An arginine on one strand of the target, a DUF3558 domain-containing protein from Rugosimonospora, put a positive charge beside an otherwise largely uncharged patch of sheet. A 69-residue minibinder was modelled against this site. All structures and outcomes here were computed, and none came from an assay.

Target: MRRWLTGAVCAVTLLGAGLTGAGCGGDDAPVGTFIPPVASREPAESAGGACQLFDYDVIKAQLGIDFDIAASGNVDATYTCVLQQTESGVPDLSLAVTATEADNETFKKTVTPKGSASVSGLGKIAYSSSVAAGSGAGPGLEVGWLSGNQRLIVLRYRSANGTAGGDVNALLPKLVALAKQIDLSTA

Starting binder: MSDIDPLFNPEDDDFKRQIAEYGLTGEVIVSVFLPDTGIAQRYRLIIDIDDDGDLVVDAELLSSSVAAA

Modelled complex:
Amino acid sequence: MRRWLTGAVCAVTLLGAGLTGAGCGGDDAPVGTFIPPVASREPAESAGGACQLFDYDVIKAQLGIDFDIAASGNVDATYTCVLQQTESGVPDLSLAVTATEADNETFKKTVTPKGSASVSGLGKIAYSSSVAAGSGAGPGLEVGWLSGNQRLIVLRYRSANGTAGGDVNALLPKLVALAKQIDLSTA
Amino acid sequence: MSDIDPLFNPEDDDFKRQIAEYGLTGEVIVSVFLPDTGIAQRYRLIIDIDDDGDLVVDAELLSSSVAAA
């Protein structure tokens, strides 16, 4: 594989003879005809799959974690993203997005974990649940929901080994806020 | 500019555990970005399960560059 394209600093030679548009009227900005609709595309089908639904600045603001590895994959109808750090596999954050025709009743019967709590204001129906420590990770949290556009979405956080369960539980409102941002990005 | 070493180990136990938990096989795209250095890398992995049930990972570095911080 070839690798010696020295990044020529792009010498943008601006030919300054551009057509400056004549602005008319009392406003300095274009008016009216260029109000775009709210974007309707699903970011999940982008080249990074489910990882395109994560915003690292939002994750840092909510969870206080700088993730530096993202892995994106797709199996059947499920697109998955896993976030990790190069120095340690925990804490981690993962997102699974599955196209589904399930309704709220099916979601409650087959997806919602035993002992979970209801989450309001997220999709059509949502839960939160504790994730037991294990496999080299500390305790964690899971938020799962059925979106308004026929997707089952599961967001899961696992803490570093040895993290106190109370510190993890205190992150639940932050993880729910992240899930709400992700749900808006799927619309 | 000098070569940039790989930033990602596909044989990492924590990474493989995550992949196994989601049952990911086939093509997986991995992006690594280190804000402190501005180094960004992308990999294509082919993940399979061998006859013993172990994850087998074949990784190809797709790109490596210094990105704007």

At the start, the binder's first strand paired with the target's strand through backbone hydrogen bonds: I29 to target S72, S31 to A70 and F33 to D68. Its first helix lay alongside, with E21 reaching that arginine, target R158. Each step changed the working design, the best one so far, and was judged against it.

The first step was L24S/S31Y. Binder L24, in a loop, had rested on target G73 and T80, while S31 belonged to the strand pairing. The predicted effect was strongly negative, and no reliable pose emerged. Lost hydrophobic cover or a crowding tyrosine could have been responsible.

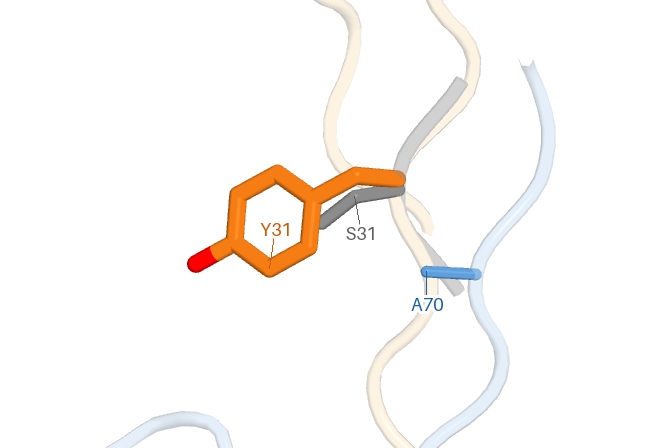
S31Y near target A70, overlaid on the earlier pose, with the old side chain gray, the new one orange and the target blue. The close-ups each come from a single predicted structure, whose polar contacts are dashed; a bond that most other predictions lack is treated as absent in the text.

Y22F/V28I altered a helix residue that lay against target V82 and S94 and a strand residue that grazed A71 and S72. The predicted effect was again strongly negative. With no dependable pose, the missing hydroxyl could not be separated from the added bulk as a cause.

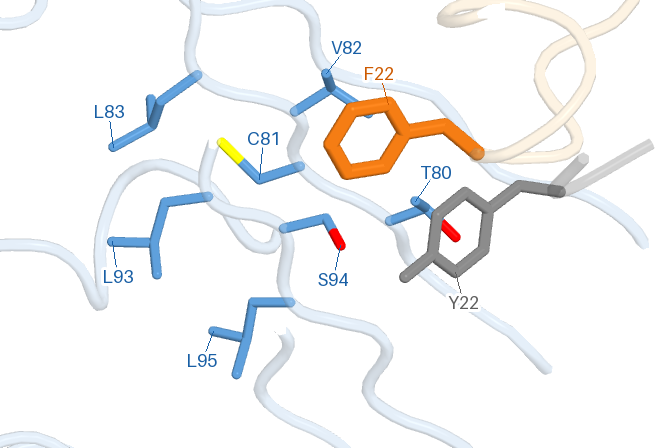
Y22F on the earlier pose, near target T80, V82 and S94.

E27H replaced a strand glutamate that only brushed target S72 and G73. It had a large negative predicted effect, leaving the binder's placement uncertain. Such faint contacts did not explain the result.

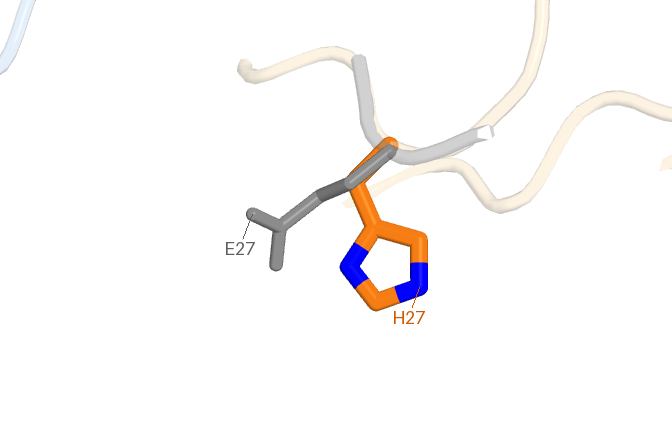
E27H on the earlier pose, with no target residue near enough to draw.

In F8I/V30I, the loop phenylalanine had no stable contact, and the strand valine sat on target A71. The predicted effect was negative. I30 kept A71 and reached target W4, which I8 also grazed, but the binder shifted and its R17 stopped packing on target S135. The extra contact apparently did not make up for the displacement.

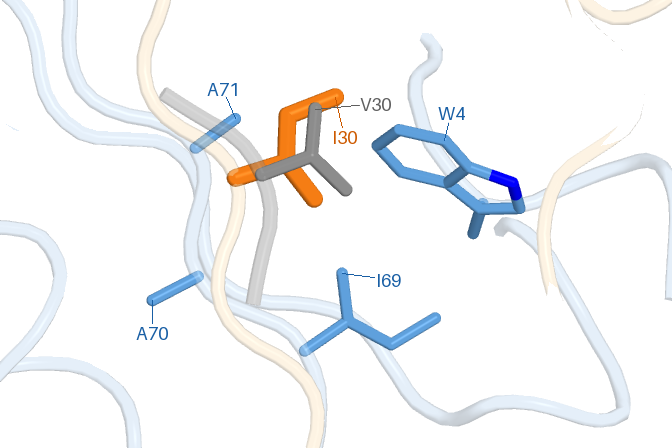
V30I with target W4, I69, A70 and A71, the old binder overlaid on the new pose.

Q18Y/V32E changed a helix glutamine in light contact with target Q84, D92 and R158, and a strand valine packed against I69. The predicted effect was strongly negative. In a shifted pose, Y18 lay on target V82, Q84 and D92, E32 stayed on I69, and binder F33 reached S40. A carboxylate against isoleucine was a plausible cost, though the ring may also have contributed.

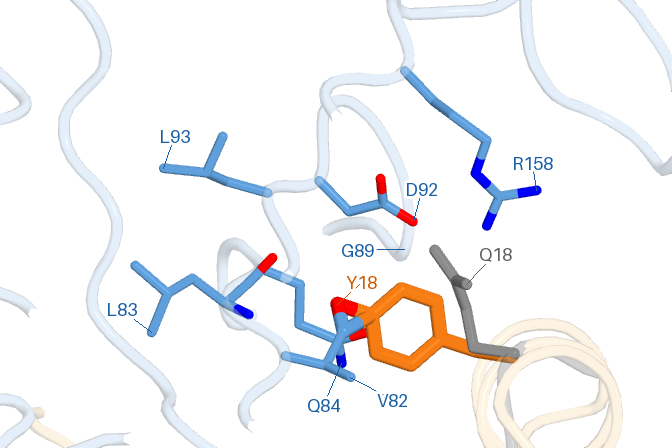
Q18Y with target V82, Q84, D92 and R158, the old binder overlaid on the new pose.

L24I swapped the leucine over target G73 and T80 for its isomer. A large negative effect was predicted. I24 held T80 but lost G73, while binder Q18 settled against Q84. Branching nearer the backbone probably suited this spot less well, despite similar hydrophobicity.

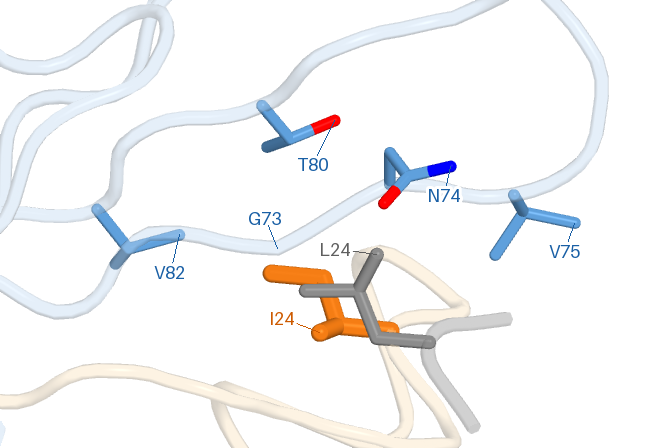
L24I beside target G73, V75, T80 and V82.

I29D put a charge on the residue whose backbone bonded to target S72. The predicted effect was strongly negative, with no trustworthy pose. Aspartate favors strands much less than isoleucine does and may have unsettled the pairing.

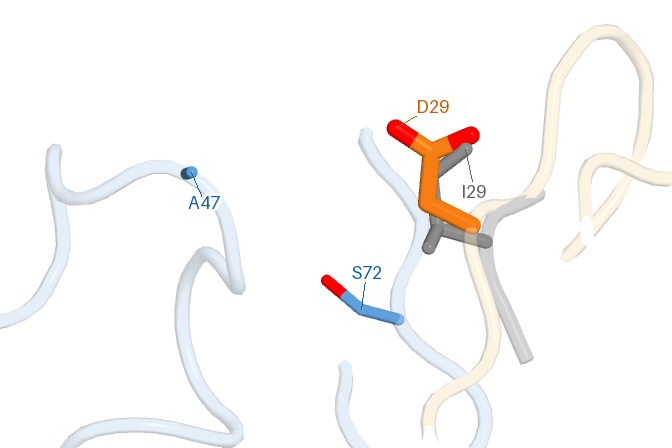
I29D on the earlier pose, near target A47 and S72.

E21I replaced the helix glutamate that formed the salt bridge to target R158. Its predicted effect was large and negative. I21 lay against target S135, the pose moved, and binder R17 lost its packing there. The acid had probably both anchored the helix and offset the repulsion between binder R17 and target R158.

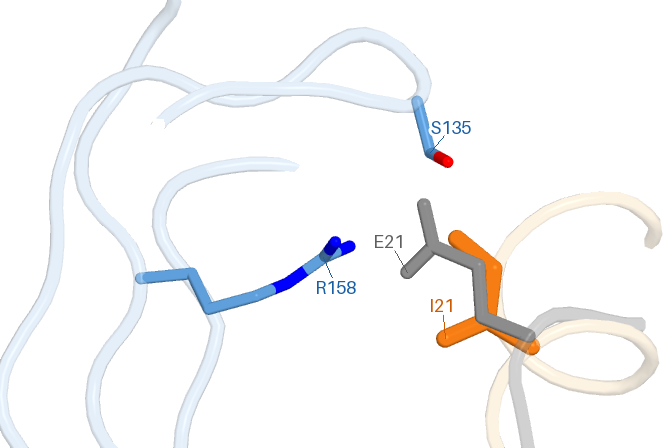
E21I with target S135 and R158, the old binder overlaid on the new pose.

S31P changed the serine whose backbone paired with target A70. The predicted effect was strongly negative, and the complex had no well-defined arrangement. Proline lacks an amide hydrogen and bends strands, which likely disrupted the pairing.

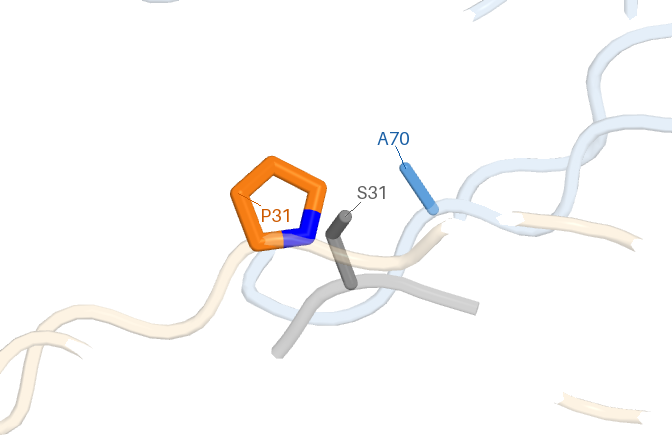
S31P on the earlier pose, next to target A70.

D14L replaced a helix aspartate that had no lasting target contact. The predicted effect was negative. L14 met target S88 and G89, and binder Q18 met Q84, but the pose shifted and R17 lost its packing on S135. This polar target loop probably offered little reward for a leucine.

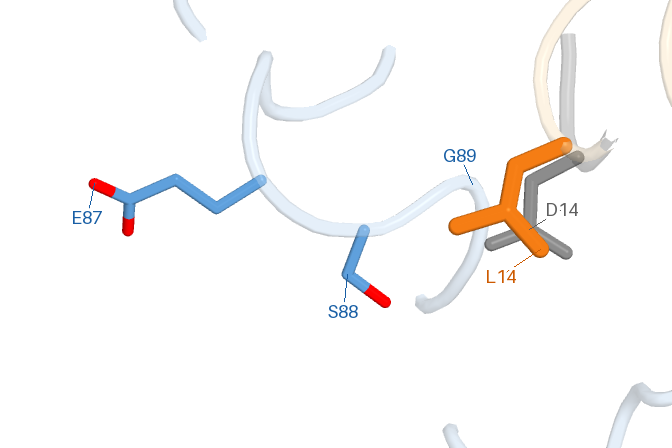
D14L with target E87, S88 and G89, the old binder overlaid on the new pose.

S31K returned to the partner of target A70 and had a negative predicted effect. K31 kept the backbone bond, packed against target P43 and A47, and hydrogen-bonded to S46, while the binder moved. The longer side chain may have sat awkwardly against that target helix. The starting sequence remained the working design.

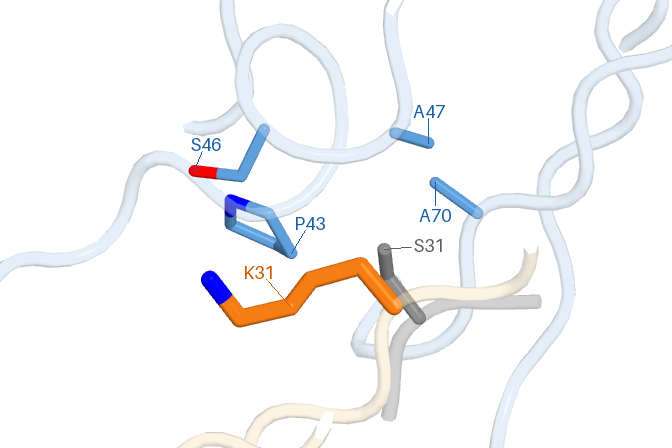
S31K with target P43, S46, A47 and A70, the old binder overlaid on the new pose.

Y22N/R42K changed the tyrosine on target V82 and S94, together with an arginine on the binder's second strand that had no steady partner. The predicted effect was positive, and this became the working design. In the shifted pose, N22 touched target T80, and K42 packed on S46 and hydrogen-bonded to its backbone. Binder F15 gained contact with target Q84, as did Q18 with D92. A smaller residue at 22 may have let the helix reseat, but neither change was tested alone.

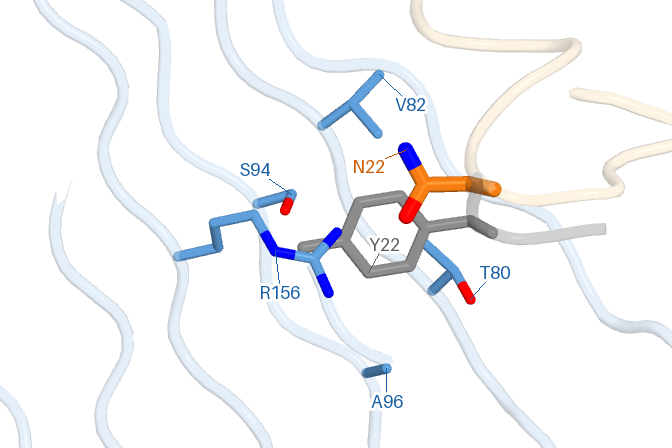
Y22N among target T80, V82, S94, A96 and R156.

I19Y enlarged a helix residue that had no consistent target contact. The predicted effect was positive, and the change was carried forward. Y19 packed on target A71 and Q84 and hydrogen-bonded to Q84. As the pose adjusted, binder F8 reached target T86, and D14 packed on and hydrogen-bonded to S88. D14 gave up a backbone bond to Q84 and its packing on G89, and F15 left A71. Tyrosine seemed to suit this mixed patch by covering the alanine while offering glutamine a polar partner.

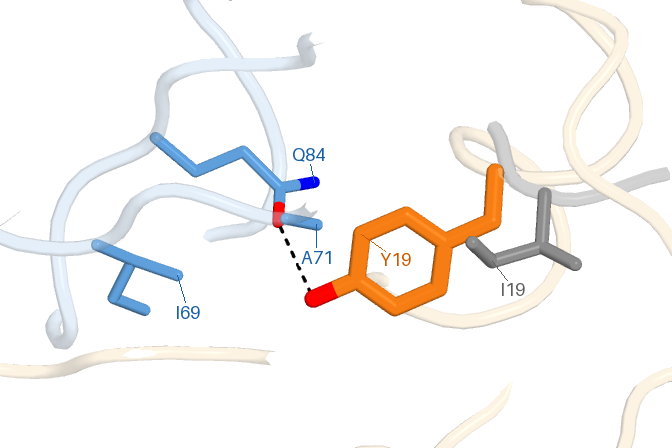
I19Y with target I69, A71 and Q84.

Q18S/A69Q came next. By then binder Q18 packed on target G89 and V90 and hydrogen-bonded to R158 and the S135 backbone, while the binder's terminal A69 had no regular contact. The predicted effect was about neutral, so the working design stood. S18 instead hydrogen-bonded to target Q84, D92 and the G89 backbone, and Q69 stayed free. Binder F15 gained target I69, while Y19 lost A71. One polar network seemed to substitute for another.

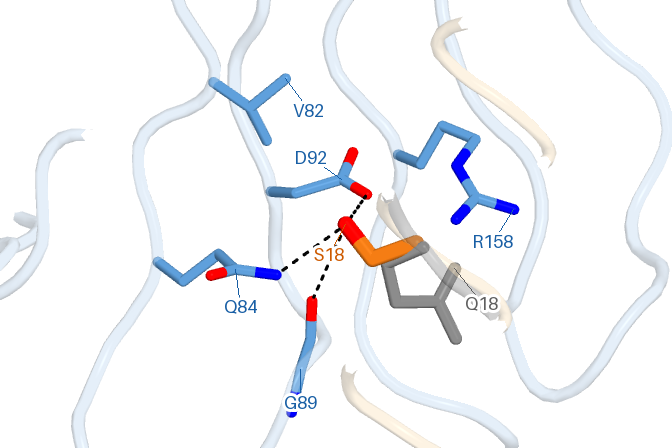
Q18S with target Q84, G89, D92 and R158, the old binder overlaid on the new pose.

Q18F/I29S changed that same glutamine and the isoleucine paired with target S72. The predicted effect was strongly negative. F18 merely grazed target Q84, while S29 kept its backbone bond. Binder D14 and K42 lost their hydrogen bonds to the backbones of target G89 and S46, and E21 lost its packing on S135. A ring unable to hydrogen-bond and a weaker strand former were both plausible causes.

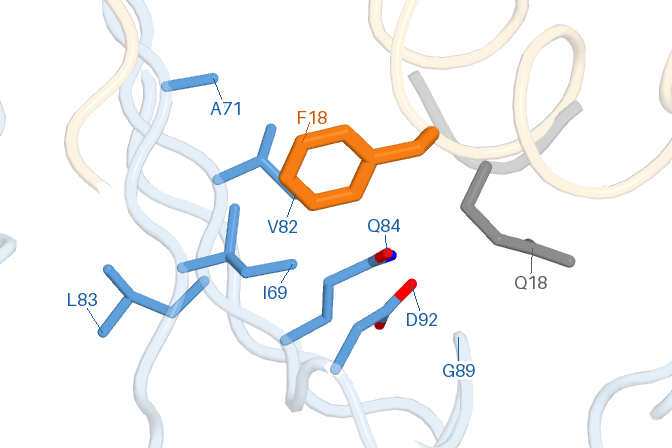
Q18F among target V82, Q84, G89 and D92.

The best design overall carried I19Y/Y22N/R42K. Its predicted binding was far better than that of the start, and its interface was modelled with confidence.

Final binder: MSDIDPLFNPEDDDFKRQYAENGLTGEVIVSVFLPDTGIAQKYRLIIDIDDDGDLVVDAELLSSSVAAA

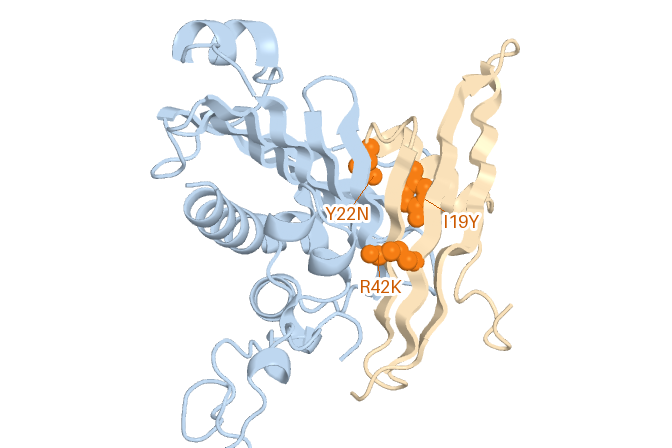
The whole final complex, with the target pale blue, the binder pale orange and the changed side chains as orange spheres.

The predictions favored a binder strand paired with target D68, A70 and S72 through positions 33, 31 and 29. Isoleucine at 29, a small serine at 31, and valines at 30 and 32 over target A71 and I69 were never bettered. Leucine at 24 was preferred for covering target G73 and T80. Lysine at 42, against target S46, accompanied a gain but was not isolated.

Along the binder's helix, the predictions favored side chains that could hydrogen-bond: aspartate at 14 for the target's S88 loop, glutamine or perhaps serine at 18, tyrosine at 19 for Q84, and glutamate at 21 near S135 and R158. Asparagine at 22 bonded to target D92, S94 and R156 in the final model. They argued against proline or aspartate in the paired strand, histidine at 27, aliphatic replacements for the helix acids and, less certainly, rings at 18. Added packing alone was a poor guide to a better prediction.